# Shaping an antibody against a C_GCAxxG_C_C family protein

The target is a bacterial C_GCAxxG_C_C family protein.

Target sequence: MTDRVQTAVALRGEKGYNCAQAVLAAYADLFGLDEPTALKIAEGFGTGMGGMGETCGALTAAYMLVGLMNATGSPDKAVRADTYKKVRELTRAFKNETGATLCRELKGEGGRPVVPCPVCIATAARLFEETMNRAGKAAKIKSID

Starting antibody Fv, numbered sequentially along each chain: VH: QVQLQQPGTDLVKPGASVKLSCKASGYTFKVQDLHWVKQRPGQGLEWIGNITLYYGIKNQNEKFKNKATLTVDKSSSTAYMHLSSLTSEDSAVYYCAIQRRGLAYWGQGTTLTVSS VL: DIVMTQSQKFMSTSVGDRVSVTCKASQNIKNNVAWYQQKPGQSPKALIYSASKRYSGVPDRFTGSGSGTDFTLTISDVQSEDLTEYFCEQGYSKTSTFGGGTKLEIK

Structure prediction before any mutation:
């Protein structure tokens, strides 16, 4: 695991951040987002969006990070299409590796989870890093031309 | 589907170390948790610990913290358990198991005999 | 550590009977119990997860029940192949523990 992936896992296990907070906070500084603000933004996404078992909080935090990396802060159809493409690719990879995107399916019914929360956090964080690294390489290639 | 391949037996001398292996195949998802369980002859089951096959994230029974070291080779989907400073108390069958809620899939176990 | 206690090490029963194996947790573990069957010389076989859910291929004569601290594995219409050993296991904490086991014997 990379240093930031390890940080995301530790934030959940040692500081009591929810899965969304753990992932968002681990990368927030790269985008000029202070940690208290990151925790506030991500608060409602824990346990599958307010405890409803919907989309995994670690995964939704990865979506927030893709937005922070890729969007301009103004509506732009081409940028939005590219952001959505990155989100879809990240989601497909997450589902392929874990088997689900919904918190209730990742935890399953009663008892021991199907995929433990630290593993979901590590996977979402790693997949965001891979998305970011590909985006950096693409930008570098364009600047050469 | 899920298959766990363990060596059948291992014979070692007291004071030595051994590295037990468990090769996992046929599972659908990369991020499976693998567990190790000890069973002495005529005794019950004793949980040693678990490890995530891809990430190496682990939890371990405190009783085994200085006895057993869990590692994984993700490229071969093989989990390892290193047992150190072997005594006759370490003579047991050692199982690996894949978690699907409970411990859904079990290897055949490795029978470790520690004998002079 | 969460202690799982199977107070009966041995139980006698007959083919066709109904028998209940009990397991008590040292603290509230909600429904975080699994049950395993182990025949002599074989690996454990998973029967029940989440206190009451059967794994695929497990006969419906095996029924799990209970919550909190008291859990039961019930075998209805006991078959000769069921006369073997049963273990409970908690998965509530990051670390797991097994009960001491209960061996069903012919009466």
């Amino acid at each position: 695991m990379t240093d930031r992936v390890q940080t995301a896992v530790a934030l959940r296990g040692e500081k009591g951040y929810n899965c969304a907070q753990a992932v968002l906070a681990a990368y927030a500084d790269l985008f000029g987002l202070d940690e208290p603000t990151a925790l506030k933004i991500a608060e409602g996404f824990g346990t599958g969006m307010g405890g409803m078992g919907e989309t995994c909080g670690a995964l939704t935090a990865a979506y927030m990070l893709v937005g922070l990396m890729n969007a301009t802060g103004s509506p732009d159809k081409a940028v939005r299409a590219d952001t959505y493409k990155k989100v879809r690719e990240l989601t497909r990879a997450f589902k392929n590796e874990t088997g689900a995107t919904l918190c209730r399916e990742l935890k399953g019914e009663g008892g021991r989870p199907v995929v433990p929360c630290p593993v979901c956090i590590a996977t979402a964080a790693r997949l965001f890093e891979e998305t970011m690294n590909r985006a950096g390489k693409a930008a570098k290639i364009k600047s050469i031309d | 589907q899920v298959q766990l391949q363990q060596p059948g037996t291992d014979l070692v001398k007291p004071g030595a170390s051994v590295k037990l292996s468990c090769k996992a195949s046929g599972y659908t998802f990369k991020v499976q948790d693998l567990h190790w369980v000890k069973q002495r002859p005529g005794q019950g089951l004793e949980w040693i610990g678990n490890i995530t096959l891809y990430y190496g994230i682990k939890n371990q029974n405190e009783k085994f913290k200085n006895k057993a070291t869990l590692t994984v080779d993700k490229s071969s989907s093989t989990a390892y358990m290193h047992l150190s400073s072997l005594t006759s108390e370490d003579s047991a069958v050692y199982y690996c198991a894949i978690q699907r809620r409970g411990l859904a899939y079990w290897g055949q176990g490795t029978t470790l005999t520690v004998s002079s | 550590d969460i202690v799982m206690t199977q107070s009966q090490k041995f139980m006698s029963t007959s083919v066709g009977d109904r028998v209940s194996v009990t397991c008590k947790a040292s603290q509230n573990i909600k429904n975080n119990v699994a049950w395993y069957q182990q025949k002599p010389g074989q690996s454990p076989k998973a029967l029940i997860y989440s206190a009451s859910k059967r794994y695929s291929g497990v006969p419906d004569r095996f029924t799990g029940s209970g919550s909190g601290t008291d859990f039961t594995l019930t075998i209805s219409d006991v078959q000769s192949e069921d006369l073997t050993e049963y273990f409970c296991e908690q998965g509530y904490s990051k670390t797991s523990t097994f009960g001491g086991g209960t061996k069903l014997e012919i009466k």

Every structure and every effect on binding described here is computed, not measured.

## 1. Heavy asparagine 50 to glutamine

The starting antibody is our first reference, the design to beat. Its heavy Asn50, in CDR-H2, has no stable contact with the target. With glutamine here, predicted binding rises sharply, and this design becomes the reference. Heavy Gln50 makes no lasting contact either, so the contacts do not explain the gain.

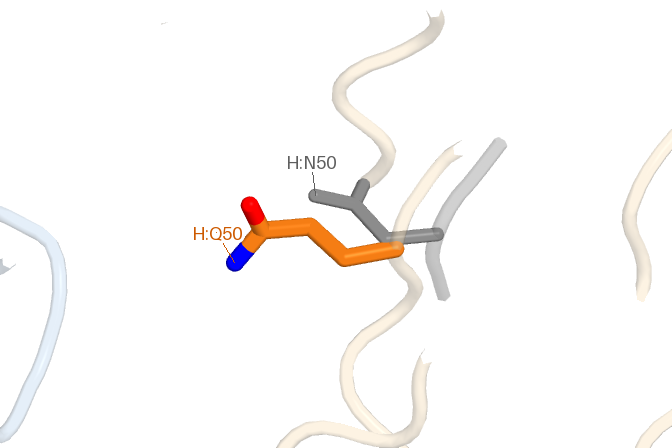
Heavy asparagine 50 to glutamine, with the old side chain gray and the new one orange; target residues, blue in close-ups, are too distant to appear. The close-ups each come from a single predicted structure, whose polar contacts are dashed; some don't hold up in repeat predictions, and the text doesn't count them.

## 2. Heavy tyrosine 55 to phenylalanine

Heavy Tyr55, in CDR-H2, lies against target Met1, Val119, Ala122 and Thr123, and hydrogen bonds to Thr123 and Arg126. Carrying phenylalanine, the antibody is predicted to be a weaker binder than the reference, so tyrosine stays. The new ring covers the same patch, but the hydrogen bonds are gone, which suggests that the hydroxyl matters.

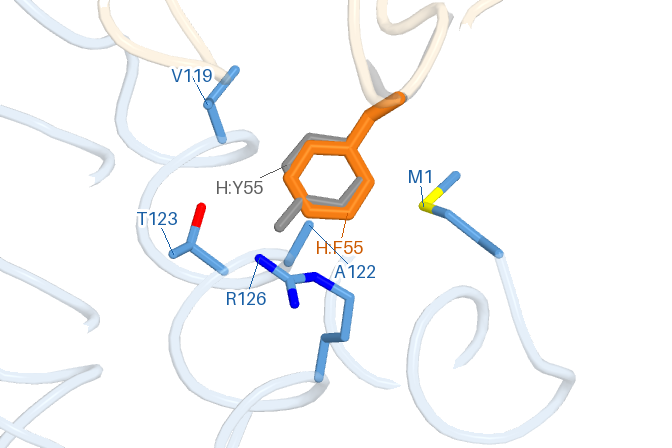
Heavy tyrosine 55 to phenylalanine, with target Met1, Val119, Ala122, Thr123 and Arg126.

## 3. Heavy glycine 102 to phenylalanine

Heavy Gly102, in CDR-H3, only grazes target Arg112. Versus the reference, the phenylalanine design is expected to bind worse and is dropped. The ring adds no real contact, while CDR-H1 loses interactions with target Glu97, Thr98 and Pro116. The extra bulk may shift how the loops sit.

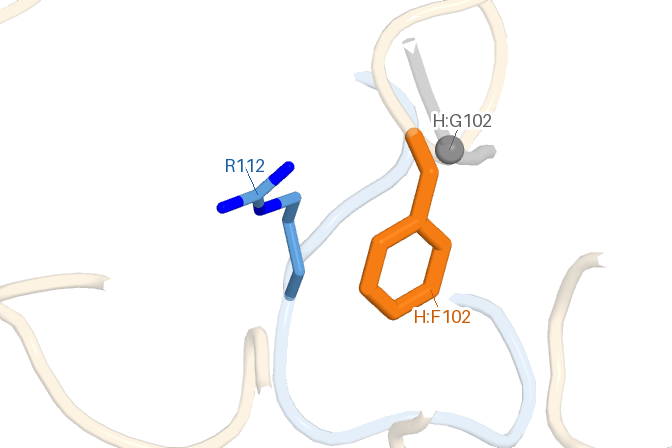
Heavy glycine 102 to phenylalanine, with target Arg112.

## 4. Light glutamate 89 to aspartate

Light Glu89, in CDR-L3, forms a salt bridge with target Arg112. In the prediction, the aspartate variant engages the target about as strongly as the reference does, and glutamate is retained. The bridge disappears, presumably because aspartate is shorter, and light Asn32 lets go of target Gly111. Why these losses cost so little is unclear.

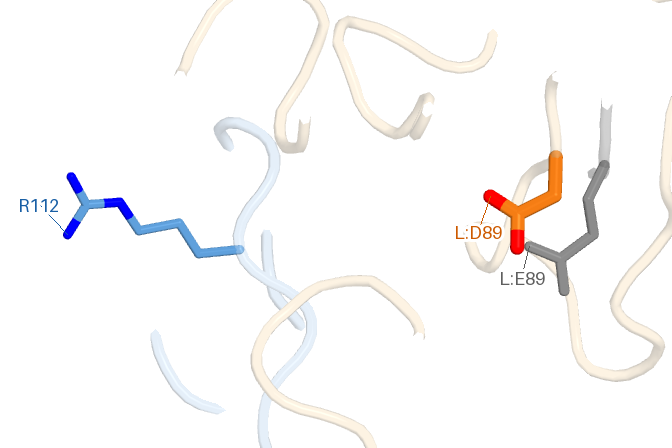
Light glutamate 89 to aspartate, with target Arg112.

## 5. Heavy histidine 35 to aspartate

Heavy His35, in CDR-H1, just brushes target Arg112. Compared with the reference, the design carrying aspartate shows a gain in predicted affinity and takes its place.

Heavy Asp35 forms a salt bridge with target Arg112, and this charge pairing is the likely source of the gain. Heavy Arg100 also picks up target Thr98 and Val114, although heavy Gln99 loses its hydrogen bond to the backbone of target Pro113.

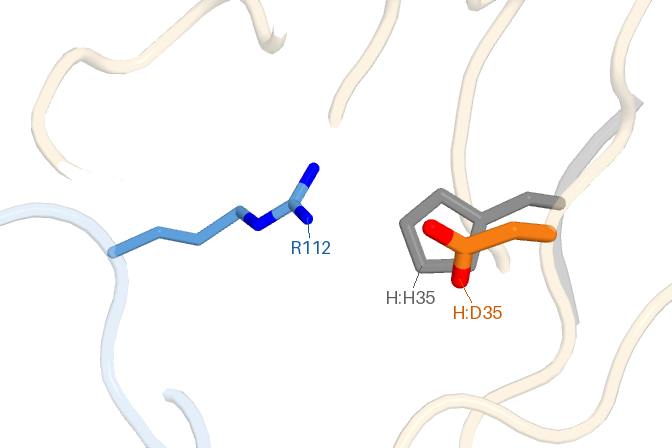
Heavy histidine 35 to aspartate, with target Arg112.

## 6. Heavy lysine 30 to arginine, heavy valine 31 to tryptophan, light lysine 94 to arginine

In CDR-H1, heavy Lys30 forms a salt bridge with target Glu97, while heavy Val31 nestles among target Glu97, Thr98 and Val119. Light Lys94, in CDR-L3, has no consistent partner. With these substitutions, computed binding drops steeply, and the reference stands.

The antibody cannot be placed reliably on the target, so its new contacts are unknown. Tryptophan may be too large for the valine's site, but it is not tested alone.

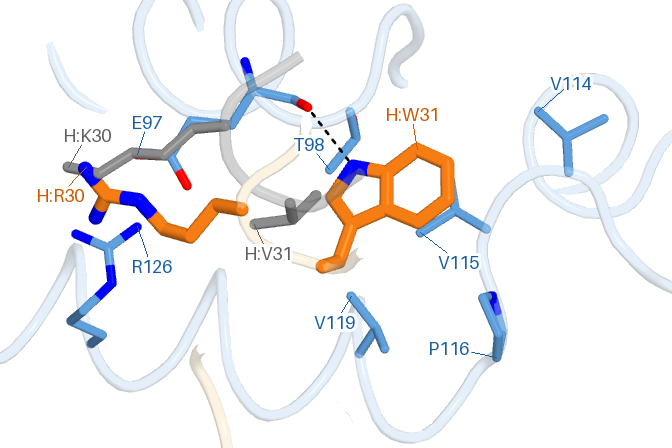
Heavy valine 31 to tryptophan and lysine 30 to arginine, with target residues including Glu97, Thr98 and Val119.

## 7. Heavy phenylalanine 29 to tyrosine, light asparagine 31 to lysine

Heavy Phe29, in CDR-H1, rests on target Glu97, Thr98 and Gly99. Light Asn31, in CDR-L1, hydrogen bonds to target Glu109. Carrying both substitutions, the antibody is predicted to be a stronger binder and becomes the reference.

Heavy Tyr29 keeps the same neighbors, while light Lys31 trades target Glu109 for contact with Gly110. Neither change clearly explains the gain, and neither can take the credit alone.

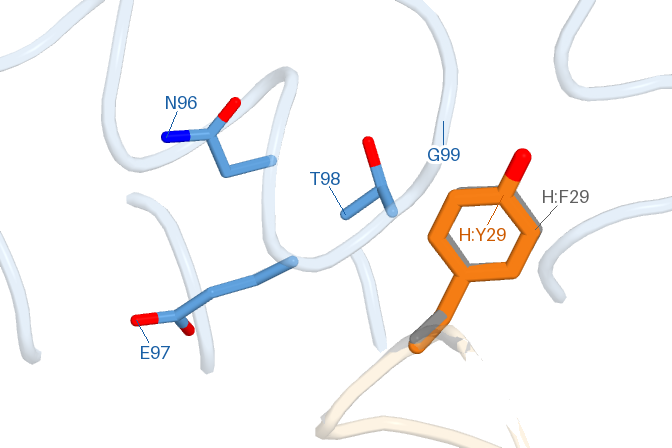
Heavy phenylalanine 29 to tyrosine, with target Asn96, Glu97, Thr98 and Gly99.

## 8. Heavy threonine 52 to serine

Heavy Thr52, in CDR-H2, leans on target Val119. Versus the reference, the serine design is modelled to bind about equally well, and threonine stays. Lacking the methyl group, serine only skims that valine, so this small hydrophobic contact seems to contribute little.

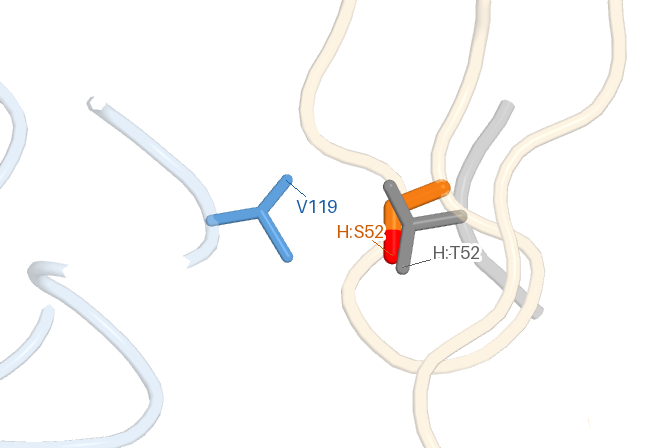
Heavy threonine 52 to serine, with target Val119.

## 9. Heavy tyrosine 54 to phenylalanine

Heavy Tyr54, in CDR-H2, lies against target Arg126. The phenylalanine variant is expected to engage the target about as strongly as the reference, which is kept. The ring still meets the arginine, and light Lys53 gains a salt bridge with target Glu109. Unlike its neighbor at heavy position 55, this tyrosine appears not to need its hydroxyl.

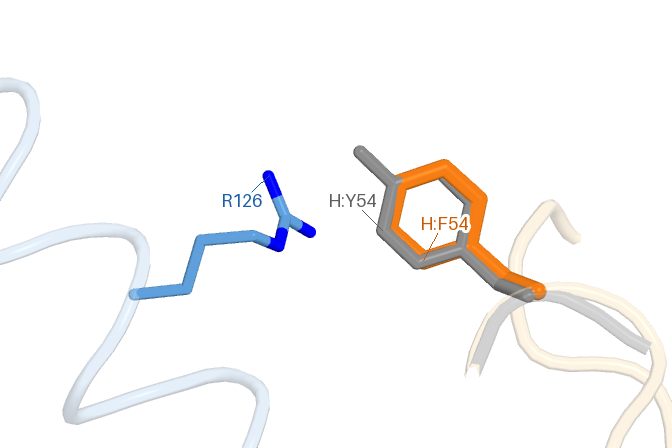
Heavy tyrosine 54 to phenylalanine, with target Arg126.

## 10. Light lysine 31 to asparagine, light glycine 91 to leucine, light serine 96 to glycine

Light Lys31, here returned to its starting identity, touches target Gly110. In CDR-L3, light Gly91 grazes target Arg112 and Pro113, and light Ser96 hydrogen bonds to that arginine. Compared with the reference, this design shows a gain in computed affinity, and all three substitutions carry forward.

Light Asn31 recovers its hydrogen bond to target Glu109, and light Leu91 and Tyr92 bond backbone to backbone with target Gly111. Light Gly96 gives up the serine's bond, while heavy Trp47 gains contact with target Arg112 and heavy Gln99 loses it. Together, the substitutions may seat this target loop better.

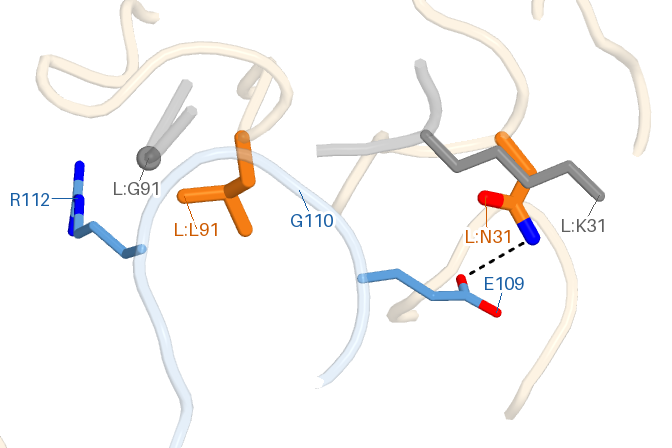
Light glycine 91 to leucine and lysine 31 to asparagine, with target Glu109, Gly110 and Arg112.

## 11. Heavy tyrosine 54 to leucine, heavy tyrosine 55 to phenylalanine, light serine 93 to threonine

Both heavy tyrosines meet the target helix bearing Thr123 and Arg126, while light Ser93, in CDR-L3, brushes target Gly111. Given these substitutions, predicted binding drops, and the reference holds.

Heavy Leu54 scarcely reaches target Arg126, heavy Phe55 lacks the tyrosine's hydrogen bonds, and light Thr93 remains peripheral. The salt bridge from heavy Asp35 to target Arg112 also goes. Design 2 suggests that the missing hydroxyl at heavy position 55 accounts for at least part of the loss.

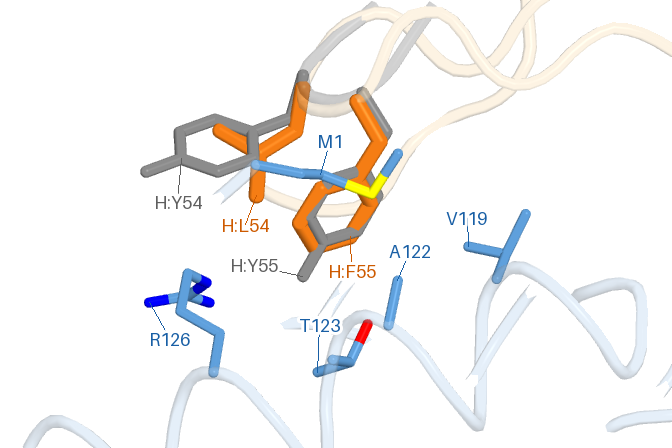
Heavy tyrosine 55 to phenylalanine and tyrosine 54 to leucine, with target Met1, Val119, Ala122, Thr123 and Arg126.

## 12. Heavy aspartate 33 to tryptophan, heavy tyrosine 54 to aspartate, heavy arginine 100 to leucine

Heavy Asp33, in CDR-H1, touches target Pro116, and heavy Tyr54 touches target Arg126. Heavy Arg100, in CDR-H3, hydrogen bonds to the backbone of target Thr98 and rests against Val114. Carrying all three substitutions, the antibody is predicted to be a far weaker binder than the reference and is set aside.

Heavy Trp33 keeps the proline contact and bonds to the backbone of target Val114. However, heavy Asp54 leaves target Arg126, heavy Leu100 finds no stable partner, and heavy Lys30 loses its salt bridge. These losses probably outweigh the additions, though no single substitution can be blamed.

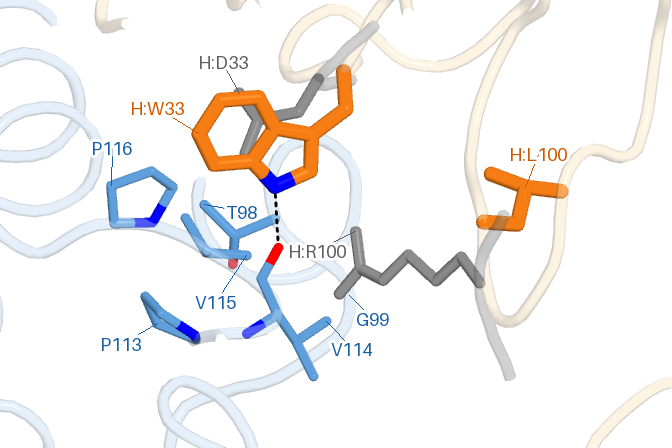
Heavy aspartate 33 to tryptophan and arginine 100 to leucine, with target residues including Thr98, Val114 and Pro116.

## 13. Heavy arginine 100 to tyrosine

Heavy Arg100, which spans target Thr98 and Val114, now changes alone. In the prediction, the tyrosine variant engages the target much less strongly than the reference does, so arginine stays.

Heavy Tyr100 hydrogen bonds to the backbone of target Glu97 and Thr98 but no longer meets Val114, and heavy Tyr29 slips off target Thr98 and Gly99. A long, flexible arginine may fit where a rigid ring disturbs the neighboring loop.

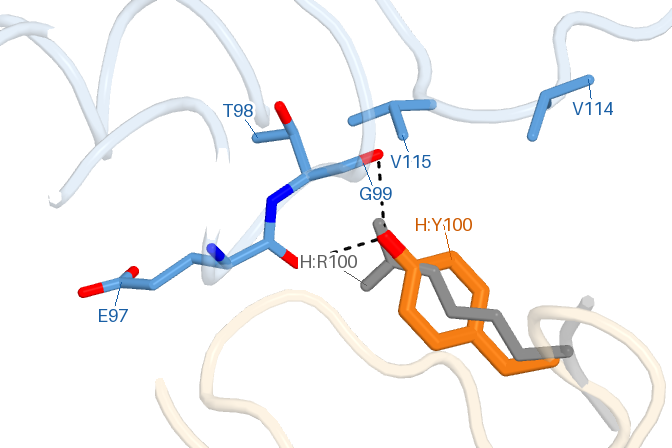
Heavy arginine 100 to tyrosine, with the old binder laid onto the new pose beside target Glu97, Thr98, Gly99, Val114 and Val115.

## 14. Heavy tyrosine 29 to aspartate, heavy tyrosine 54 to proline

Heavy Tyr29 covers target Glu97 through Gly99, and heavy Tyr54 flanks target Arg126. Versus the reference, this design is expected to bind far worse and is discarded.

No trustworthy bound arrangement emerges, so there are no new contacts to read. Aspartate might repel target Glu97 and proline might distort CDR-H2, but their effects cannot be separated.

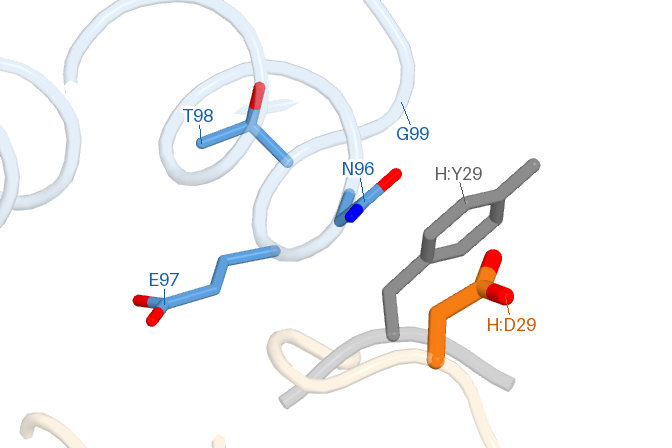
Heavy tyrosine 29 to aspartate, with the variant laid onto the earlier design's pose beside target Asn96, Glu97, Thr98 and Gly99.

## 15. Heavy tyrosine 29 to methionine, heavy tyrosine 55 to histidine, light glycine 96 to lysine

Heavy Tyr29 sits over target Glu97 through Gly99, heavy Tyr55 bonds to target Thr123 and Arg126, and light Gly96 skims target Arg112. Compared with the reference, this design shows a large loss of predicted affinity and is not kept.

Heavy Met29 retains only target Glu97. Heavy His55 holds target Ala122 and Arg126 and bonds to Gln6, but loses Met1, Val119 and Thr123. Light Lys96 makes no stable contact. Reduced aromatic coverage and a positive charge near target Arg112 could both contribute.

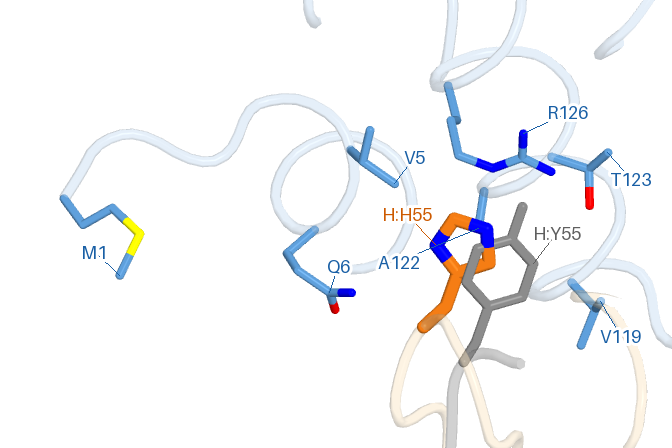
Heavy tyrosine 55 to histidine, with target residues including Met1, Gln6, Val119, Ala122, Thr123 and Arg126.

## What this target wants

Design 10 is the best overall, with far better predicted binding than the start. Its heavy chain carries phenylalanine 29 to tyrosine, histidine 35 to aspartate and asparagine 50 to glutamine. Its light chain carries glycine 91 to leucine and serine 96 to glycine.

Final sequence: VH: QVQLQQPGTDLVKPGASVKLSCKASGYTYKVQDLDWVKQRPGQGLEWIGQITLYYGIKNQNEKFKNKATLTVDKSSSTAYMHLSSLTSEDSAVYYCAIQRRGLAYWGQGTTLTVSS VL: DIVMTQSQKFMSTSVGDRVSVTCKASQNIKNNVAWYQQKPGQSPKALIYSASKRYSGVPDRFTGSGSGTDFTLTISDVQSEDLTEYFCEQLYSKTGTFGGGTKLEIK

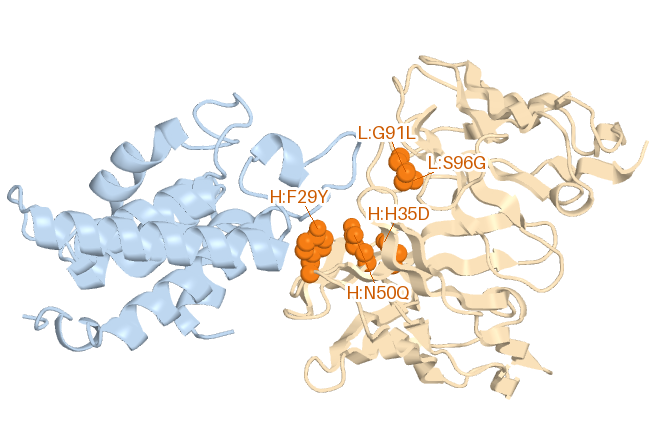
The final complex, with the target pale blue, the antibody pale orange and side chains that differ from the start as orange spheres.

At the target loop from Glu109 to Arg112, the predictions favor an acidic partner for the arginine at heavy position 35. They also favor light Asn31, Leu91 and Gly96 as a set. Heavy Gln50 is strongly preferred to asparagine, despite making no stable contact.

Around target Glu97 to Gly99, the favored designs have an aromatic ring at heavy position 29, lysine at 30, a compact valine at 31 and arginine at 100. Along the target helix from Val119 to Arg126, they have a hydrogen-bonding tyrosine at heavy position 55, while either tyrosine or phenylalanine serves at 54.

The predictions argue against removing the heavy Tyr55 hydroxyl or placing aromatic rings at heavy positions 100 and 102. On the weaker evidence of combined substitutions, they also discourage tryptophan at heavy 31 or 33, nonaromatic residues at heavy 29 or 54, and lysine at light 96.